# Side-chain substitutions in a minibinder against a halobacterial acyl dehydratase

The target was an acyl dehydratase from Halobacteria.

Target sequence: MYEGRTFQDYEIGERFESEGRTVTEADIRMFVGATGSTHPAHVDHEYCADHPLVDGVVAHGTLTLAVTDGFLSDEVTTPAALALNYGHENVRYVEPVYPGDTLSAAMEIIETDQRSEEWGSLTLDVELANQDDDAVLTETQTVIVATSENESVRD

Starting minibinder sequence: SSGVRRLLRKAARKIREGASPSFIRMILAEIMRLAAGRRDPERGLADLEAMAEMLRELGPEYLPYVEDFIAEVRSLGPEKALERLN

Here is the predicted structure of the unmutated complex.
Amino acid sequence: MYEGRTFQDYEIGERFESEGRTVTEADIRMFVGATGSTHPAHVDHEYCADHPLVDGVVAHGTLTLAVTDGFLSDEVTTPAALALNYGHENVRYVEPVYPGDTLSAAMEIIETDQRSEEWGSLTLDVELANQDDDAVLTETQTVIVATSENESVRD
Amino acid sequence: SSGVRRLLRKAARKIREGASPSFIRMILAEIMRLAAGRRDPERGLADLEAMAEMLRELGPEYLPYVEDFIAEVRSLGPEKALERLN
Repeated sequence: MYEGRTFQDYEIGERFESEGRTVTEADIRMFVGATGSTHPAHVDHEYCADHPLVDGVVAHGTLTLAVTDGFLSDEVTTPAALALNYGHENVRYVEPVYPGDTLSAAMEIIETDQRSEEWGSLTLDVELANQDDDAVLTETQTVIVATSENESVRD
Repeated sequence: SSGVRRLLRKAARKIREGASPSFIRMILAEIMRLAAGRRDPERGLADLEAMAEMLRELGPEYLPYVEDFIAEVRSLGPEKALERLN
């Protein structure tokens, strides 16, 4: 039996704001190791010195999406009794993220939809911002959450 | 913004090092995109004015390019100016 918030506990317009997390060069290197994503913009300082669009090695856009998902997990899926990340849509990498940047997320439920007796979906607008309140990523995220009638939650 | 400040320092370095005008203009164009894309238009204009001030000292040959864009942001708004930049 799983305990926590159920689908019925969520409302359109509910907002969540995360704590901050500083991105480090070690984070970038671990992401390279985990993914094999070795584009020189992420690993080669000399390449970046000659690049007109960046000033030093930068985080992968997808690393920043993973950070965003971690914030959403802290605020939404972990407090839920039972939940599954379902999708990300309209992901835009608005501004580069460098080592030393501190990121935080603001999230708002814009849609809820009960899909079955046991499951509902939450759709959230998500914005990731840096320490200067610049948007660095925007996206829409869908999470599947167990209802109060779900067999794994009900008892 | 942090991205603007980093690229301003890079542009200054590259001007001092004698980098090609086309490379410099690419950096300046990216600064313009970041600044005009900001949610707060006044902070975006402040970033653009900081760029113009740096160029008055270090690279006045680039000023007309930047000042034309600033004028477009002021007259047409940042969204229209960005469309014309691209």

All structures and outcomes described here were predicted by computation, and none was measured experimentally.

## 1. K14R

The starting binder served as the first template, the design on which substitutions were made. K14R replaced a lysine in its first helix that only grazed target residues A49 and D50. Computed binding went down sharply, and the design could not be placed reliably on the target. The positive charge was preserved, so the bulkier guanidinium group may have fitted poorly, although such marginal contacts did not explain so large a loss.

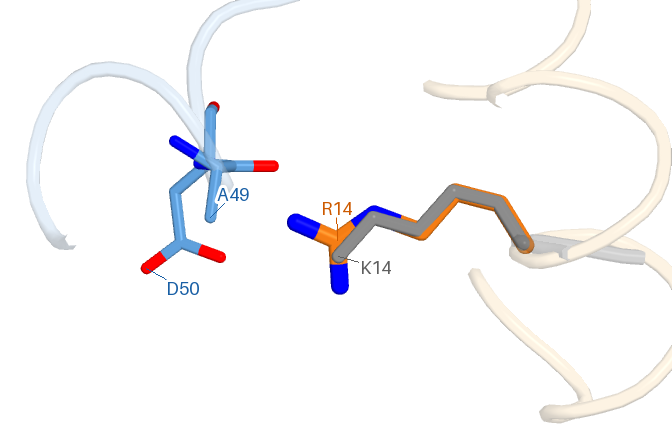
K14R laid onto the template's pose, with the old side chain in gray, the new one in orange and target residues A49 and D50 in blue. Only one of the repeated predictions is pictured each time, with dashes for its possible hydrogen bonds; the text goes by what most predictions agree on, which may be fewer bonds.

## 2. R38F

R38F put an aromatic ring in the loop after the binder's second helix, where arginine had formed a salt bridge with target D134. The substitution was predicted to diminish binding, and no dependable bound structure emerged. Phenylalanine cannot pair with a carboxylate, which made loss of the salt bridge a likely cause.

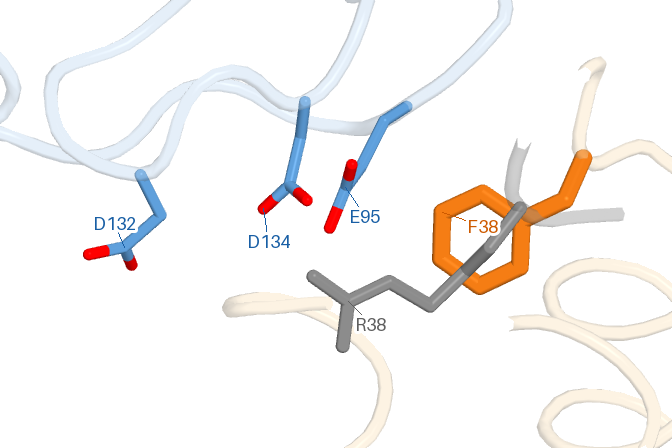
R38F with target residues E95, D132 and D134.

## 3. G3P

Near the start of the first helix, G3P replaced a glycine whose backbone hydrogen-bonded to target E95. Predicted affinity decreased greatly, leaving the binding mode uncertain. Proline has no amide hydrogen to donate, and its ring takes up space that glycine leaves open. Either property could have kept this end of the helix from approaching E95.

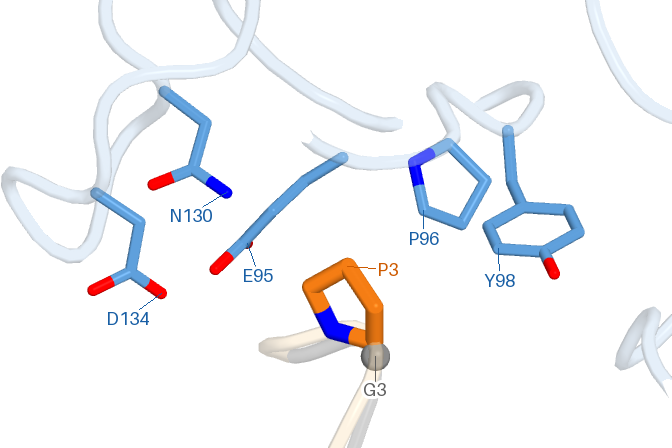
G3P with target residues E95, P96, Y98, N130 and D134.

## 4. L34W

L34W enlarged a residue of the binder's second helix that lay against target E95. This was expected to reduce affinity severely, and the complex could not be modelled with confidence. The rigid indole ring may have been too large for a space that accommodated leucine.

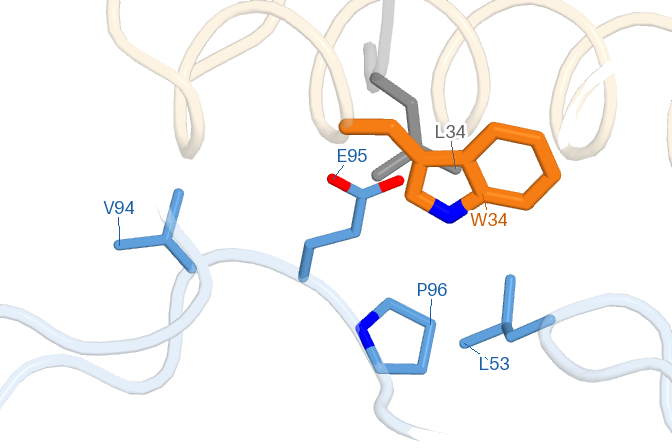
L34W laid onto the template's pose, beside target L53, V94, E95 and P96.

## 5. E30A

E30A cut back a second-helix glutamate that rested on target L53. Computed binding went down, and the binder's placement became unreliable. Although glutamate is charged, its methylene groups can pack against a nonpolar neighbor, and alanine was probably too short to maintain that contact.

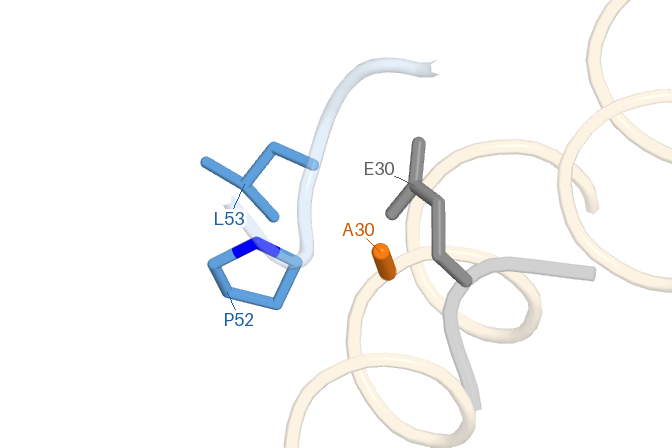
E30A with target residues P52 and L53.

## 6. R6K+E30D

R6K+E30D combined two charge-preserving substitutions. Binder R6, in the first helix, had packed against target D55 and Y98, while E30 had contacted target L53. The pair was predicted to diminish binding greatly and yielded no trustworthy pose, so the starting design remained the template. Lysine lacks arginine's flat guanidinium surface, and aspartate has less reach than glutamate. Both could have weakened packing, but their effects could not be separated.

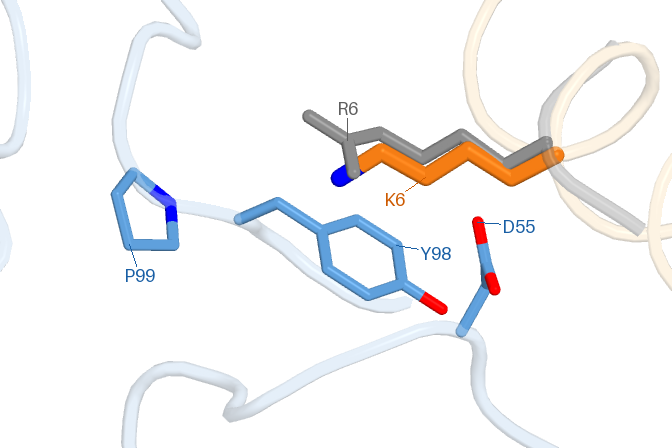
R6K laid onto the template's pose, near target D55, Y98 and P99.

## 7. S2R+E30Q

S2R+E30Q altered the first and second helices together. The backbone of binder S2 had hydrogen-bonded to target D132, and E30 had lain against target L53. Predicted affinity increased, and this design became the template.

R2 retained the backbone bond to D132, while also packing against target Q131 and hydrogen-bonding to the backbone of target G100. Q30 kept the packing on L53 and added a hydrogen bond to its backbone. Elsewhere, binder S1 and R38 gained packing on target D132 and D134, respectively, whereas S1 lost a hydrogen bond to target E95 and binder R5 lost a salt bridge to D132. Arginine's reach and glutamine's ability to donate a hydrogen bond at glutamate's length were both plausible benefits, though neither substitution was tested alone.

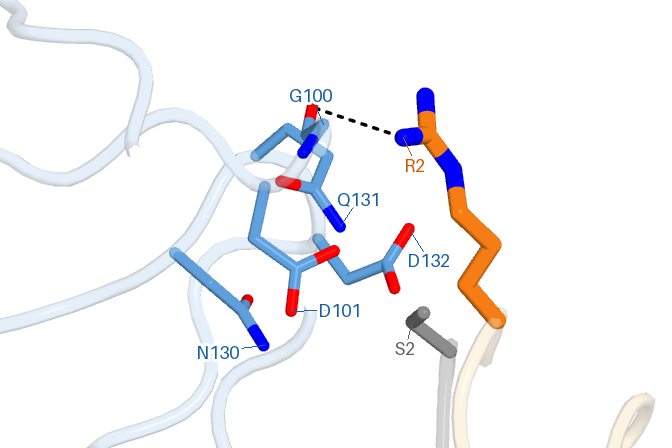
S2R with target residues G100, D101, N130, Q131 and D132.

## 8. F23L

F23L replaced a second-helix ring that spanned target D50, H51 and P52. The substitution was expected to reduce affinity and was not kept. Leucine reached only P52, and a new salt bridge between binder R6 and target D55 did not make up the difference. The broad aromatic surface appeared to cover this stretch better than a smaller aliphatic group could.

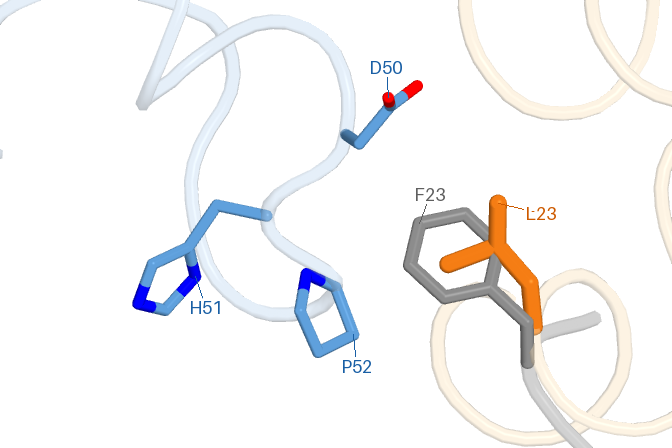
F23L with target residues D50, H51 and P52.

## 9. K10R

K10R changed a first-helix lysine that hydrogen-bonded to the backbones of target C48, A49, H51 and V54 and leaned on target D55. Computed binding went down steeply, with no well-defined complex. Lysine's compact ammonium group probably nestled among the carbonyls where a target helix gave way to a loop. A wide, planar guanidinium group may have been unable to match that geometry despite carrying the same charge.

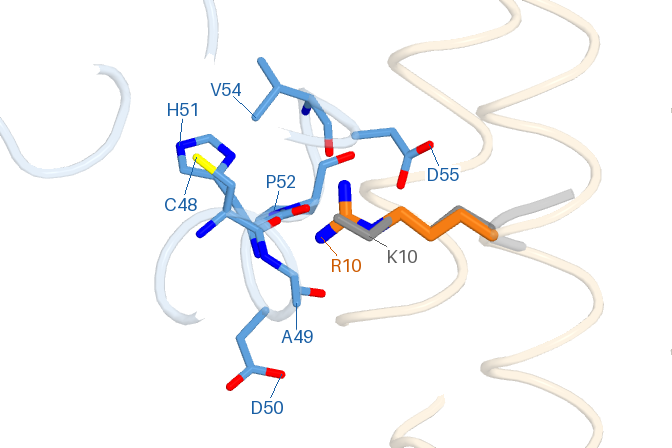
K10R laid onto the template's pose, with target C48 through P52, V54 and D55.

## 10. R39M

R39M removed a charge from the binder loop. In the template, R39 formed salt bridges with target E127 and D133, packed against D133 and hydrogen-bonded to its backbone, and used its own backbone to bond to target D134. Predicted affinity decreased markedly, and no reliable pose was found. Methionine is long and flexible but cannot form salt bridges, suggesting that this acidic patch required more than a side chain of similar shape.

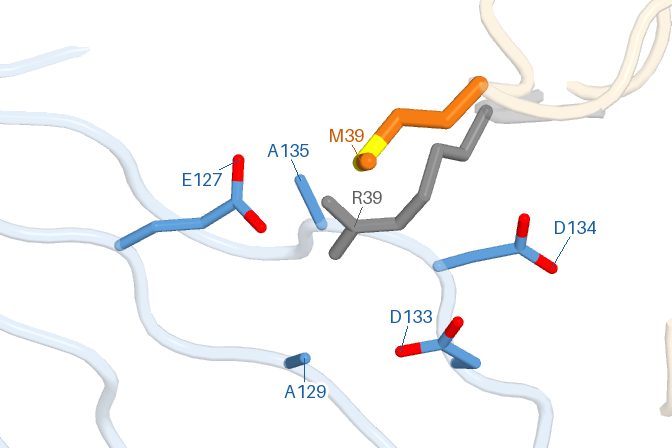
R39M laid onto the template's pose, near target E127, A129, D133, D134 and A135.

## 11. R39Q

R39Q placed a neutral, polar residue at the same position, where arginine had bridged target E127 and D133. It was predicted to diminish binding, and the template kept R39. Glutamine merely brushed target E127 and T138.

Contacts also shifted at the binder's N-terminus. S1 recovered its hydrogen bond to target E95 but stopped packing on target D132. R2 traded its hydrogen bonds to target G100 and D132 for a salt bridge with D132 and a backbone bond to target D134. As with methionine, the missing charge was the likeliest cause of the loss.

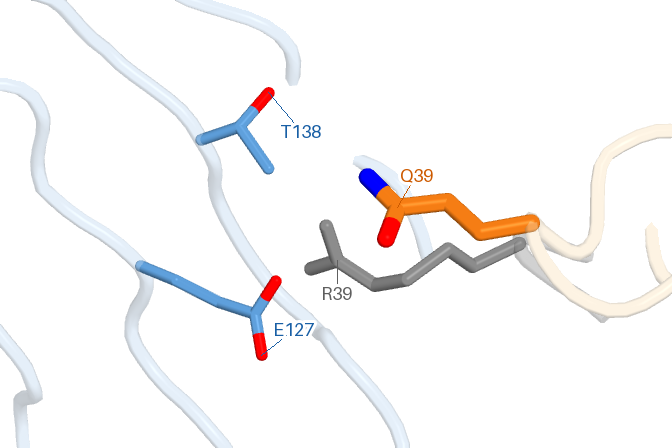
R39Q with target E127 and T138, the old binder laid onto the new pose.

## 12. I27V

I27V shortened by one carbon a second-helix side chain that sat against target P52. Computed binding went up, and the substitution was carried into the template. Valine still packed on P52, so the contacts did not explain the gain. A smaller branched residue may simply have fitted more comfortably against the proline ring.

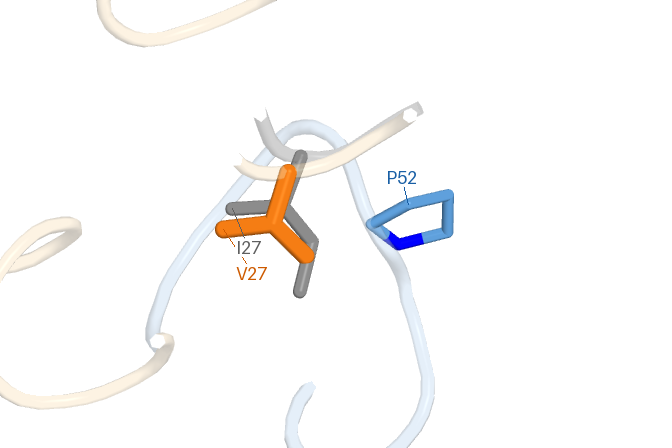
I27V with target residue P52.

## 13. R43Y

R43Y lay in the binder's third helix, where arginine made only a glancing contact with target D132 in the current template. Predicted affinity decreased, and the design was set aside. Tyrosine formed no persistent contact with the target. Arginine may have contributed longer-range attraction to this acidic loop, although the direct contacts offered little explanation.

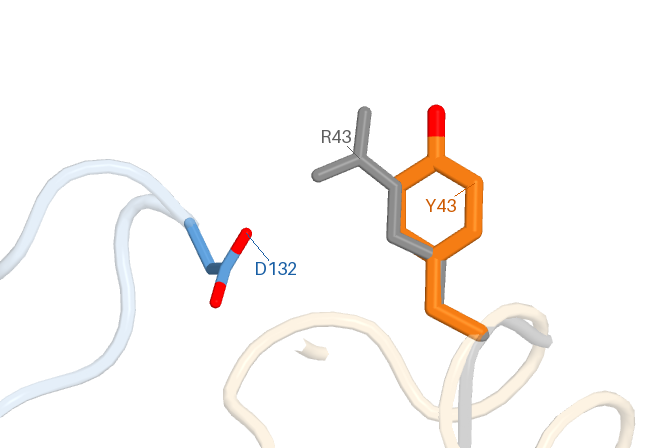
R43Y with target residue D132.

## 14. L7M

L7M exchanged a first-helix leucine, which touched target V54, for an unbranched hydrophobic residue. The substitution was expected to enhance affinity, and the design became the template. Methionine packed against both L53 and V54 of the target, and binder K10 gained a salt bridge with target D55. The longer, more flexible chain probably followed the nonpolar surface of this loop more closely.

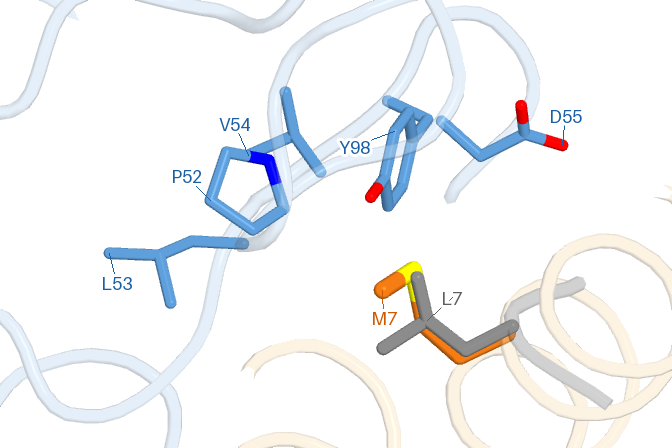
L7M with target residues P52, L53, V54, D55 and Y98.

## 15. E72V+L76D

E72V+L76D changed two residues in the binder's fourth helix, neither in sustained contact with the target. Computed binding was essentially unchanged, and the template was retained. The new residues also made no lasting target contact, and the net charge was preserved, which probably accounted for the neutral result.

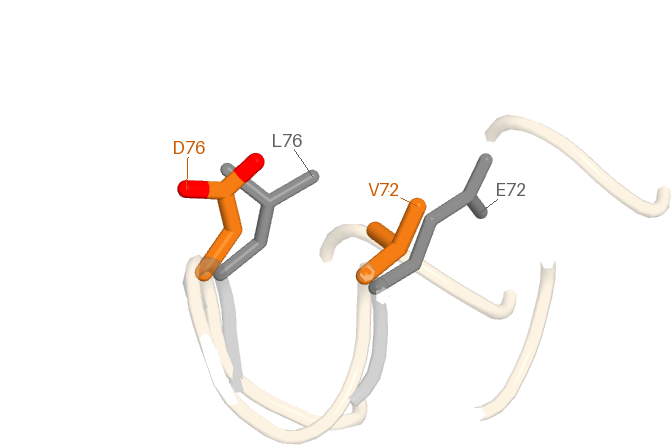
E72V+L76D, with no target residue close enough to be drawn.

## 16. L34V+R39Y

L34V+R39Y shortened the binder leucine lying against target E95 and replaced the arginine paired with target E127 and D133. The combination was predicted to diminish binding substantially, and its bound arrangement was unresolved. The loss agreed with the earlier neutral replacements of R39. Valine might also have weakened packing or the helix itself, but its share could not be determined.

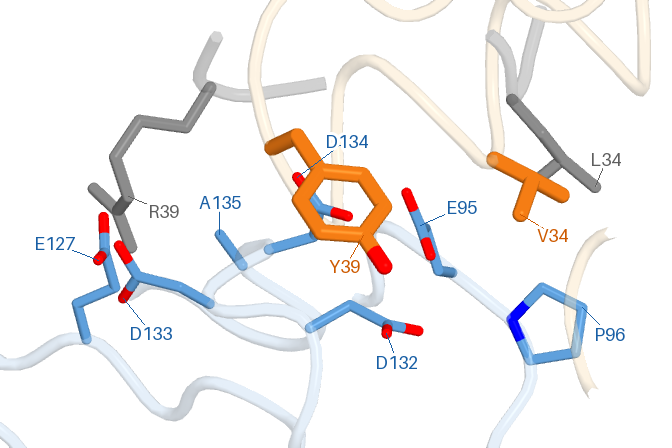
L34V+R39Y laid onto the template's pose, with target E95, P96, E127 and D132 through A135.

## 17. L34R+R38M

L34R+R38M introduced a positive charge where leucine had packed on target E95, and removed one where arginine had both packed and formed a salt bridge with target D134. Predicted affinity decreased sharply, and the design had no credible placement on the target. Any attraction between R34 and E95 was apparently insufficient to offset the loss of the original side chains, although neither substitution could be blamed individually.

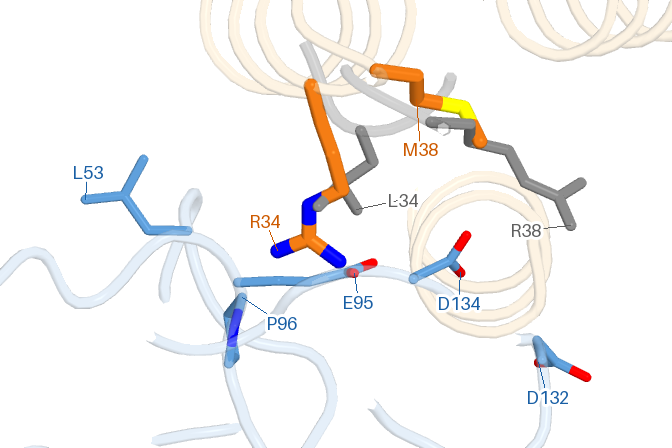
L34R+R38M with target residues L53, E95, P96, D132 and D134.

## The resulting design and the target's preferences

The best design was design 14, which carried S2R+L7M+I27V+E30Q. Its predicted affinity was far higher than that of the starting binder, and its interface was modelled with confidence.

Final sequence: SRGVRRMLRKAARKIREGASPSFIRMVLAQIMRLAAGRRDPERGLADLEAMAEMLRELGPEYLPYVEDFIAEVRSLGPEKALERLN

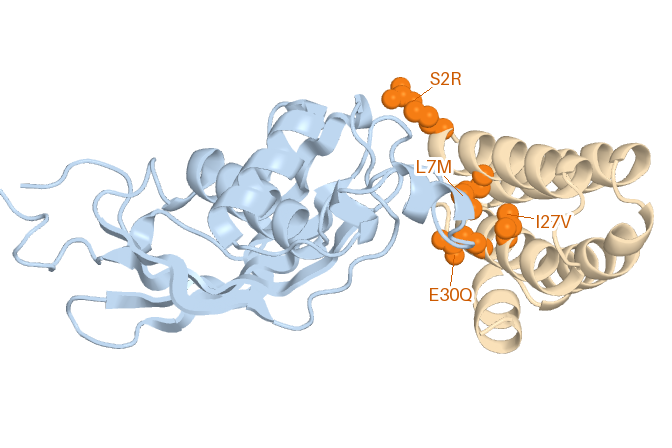
The whole final complex, with the target in pale blue, the binder in pale orange and the side chains that differ from the start as orange spheres.

The predictions favored a close fit around target residues C48 to D55. On the binder, this meant lysine at position 10 to engage the target backbone, an aromatic ring at 23, flexible methionine at 7 and compact valine at 27. Position 30 appeared to need enough length to reach target L53, and glutamine there was favored in combination with arginine at 2.

They also favored positive charge facing the target's acidic residues, with binder R38 against D134, R39 against E127 and D133, and R43 retained nearby. In the final model, binder R2 and K14 formed further salt bridges with target D101 and D50, respectively. Beside target E95, glycine at binder position 3 and leucine at 34 remained the preferred residues.

The predictions argued against neutralizing binder positions 38, 39 or 43, placing proline at 3 or tryptophan at 34, and shrinking the side chains at 23 or 30. Even the charge-preserving K10R, K14R and R6K+E30D were strongly disfavored, suggesting that this target required a matching side-chain shape as well as a complementary charge.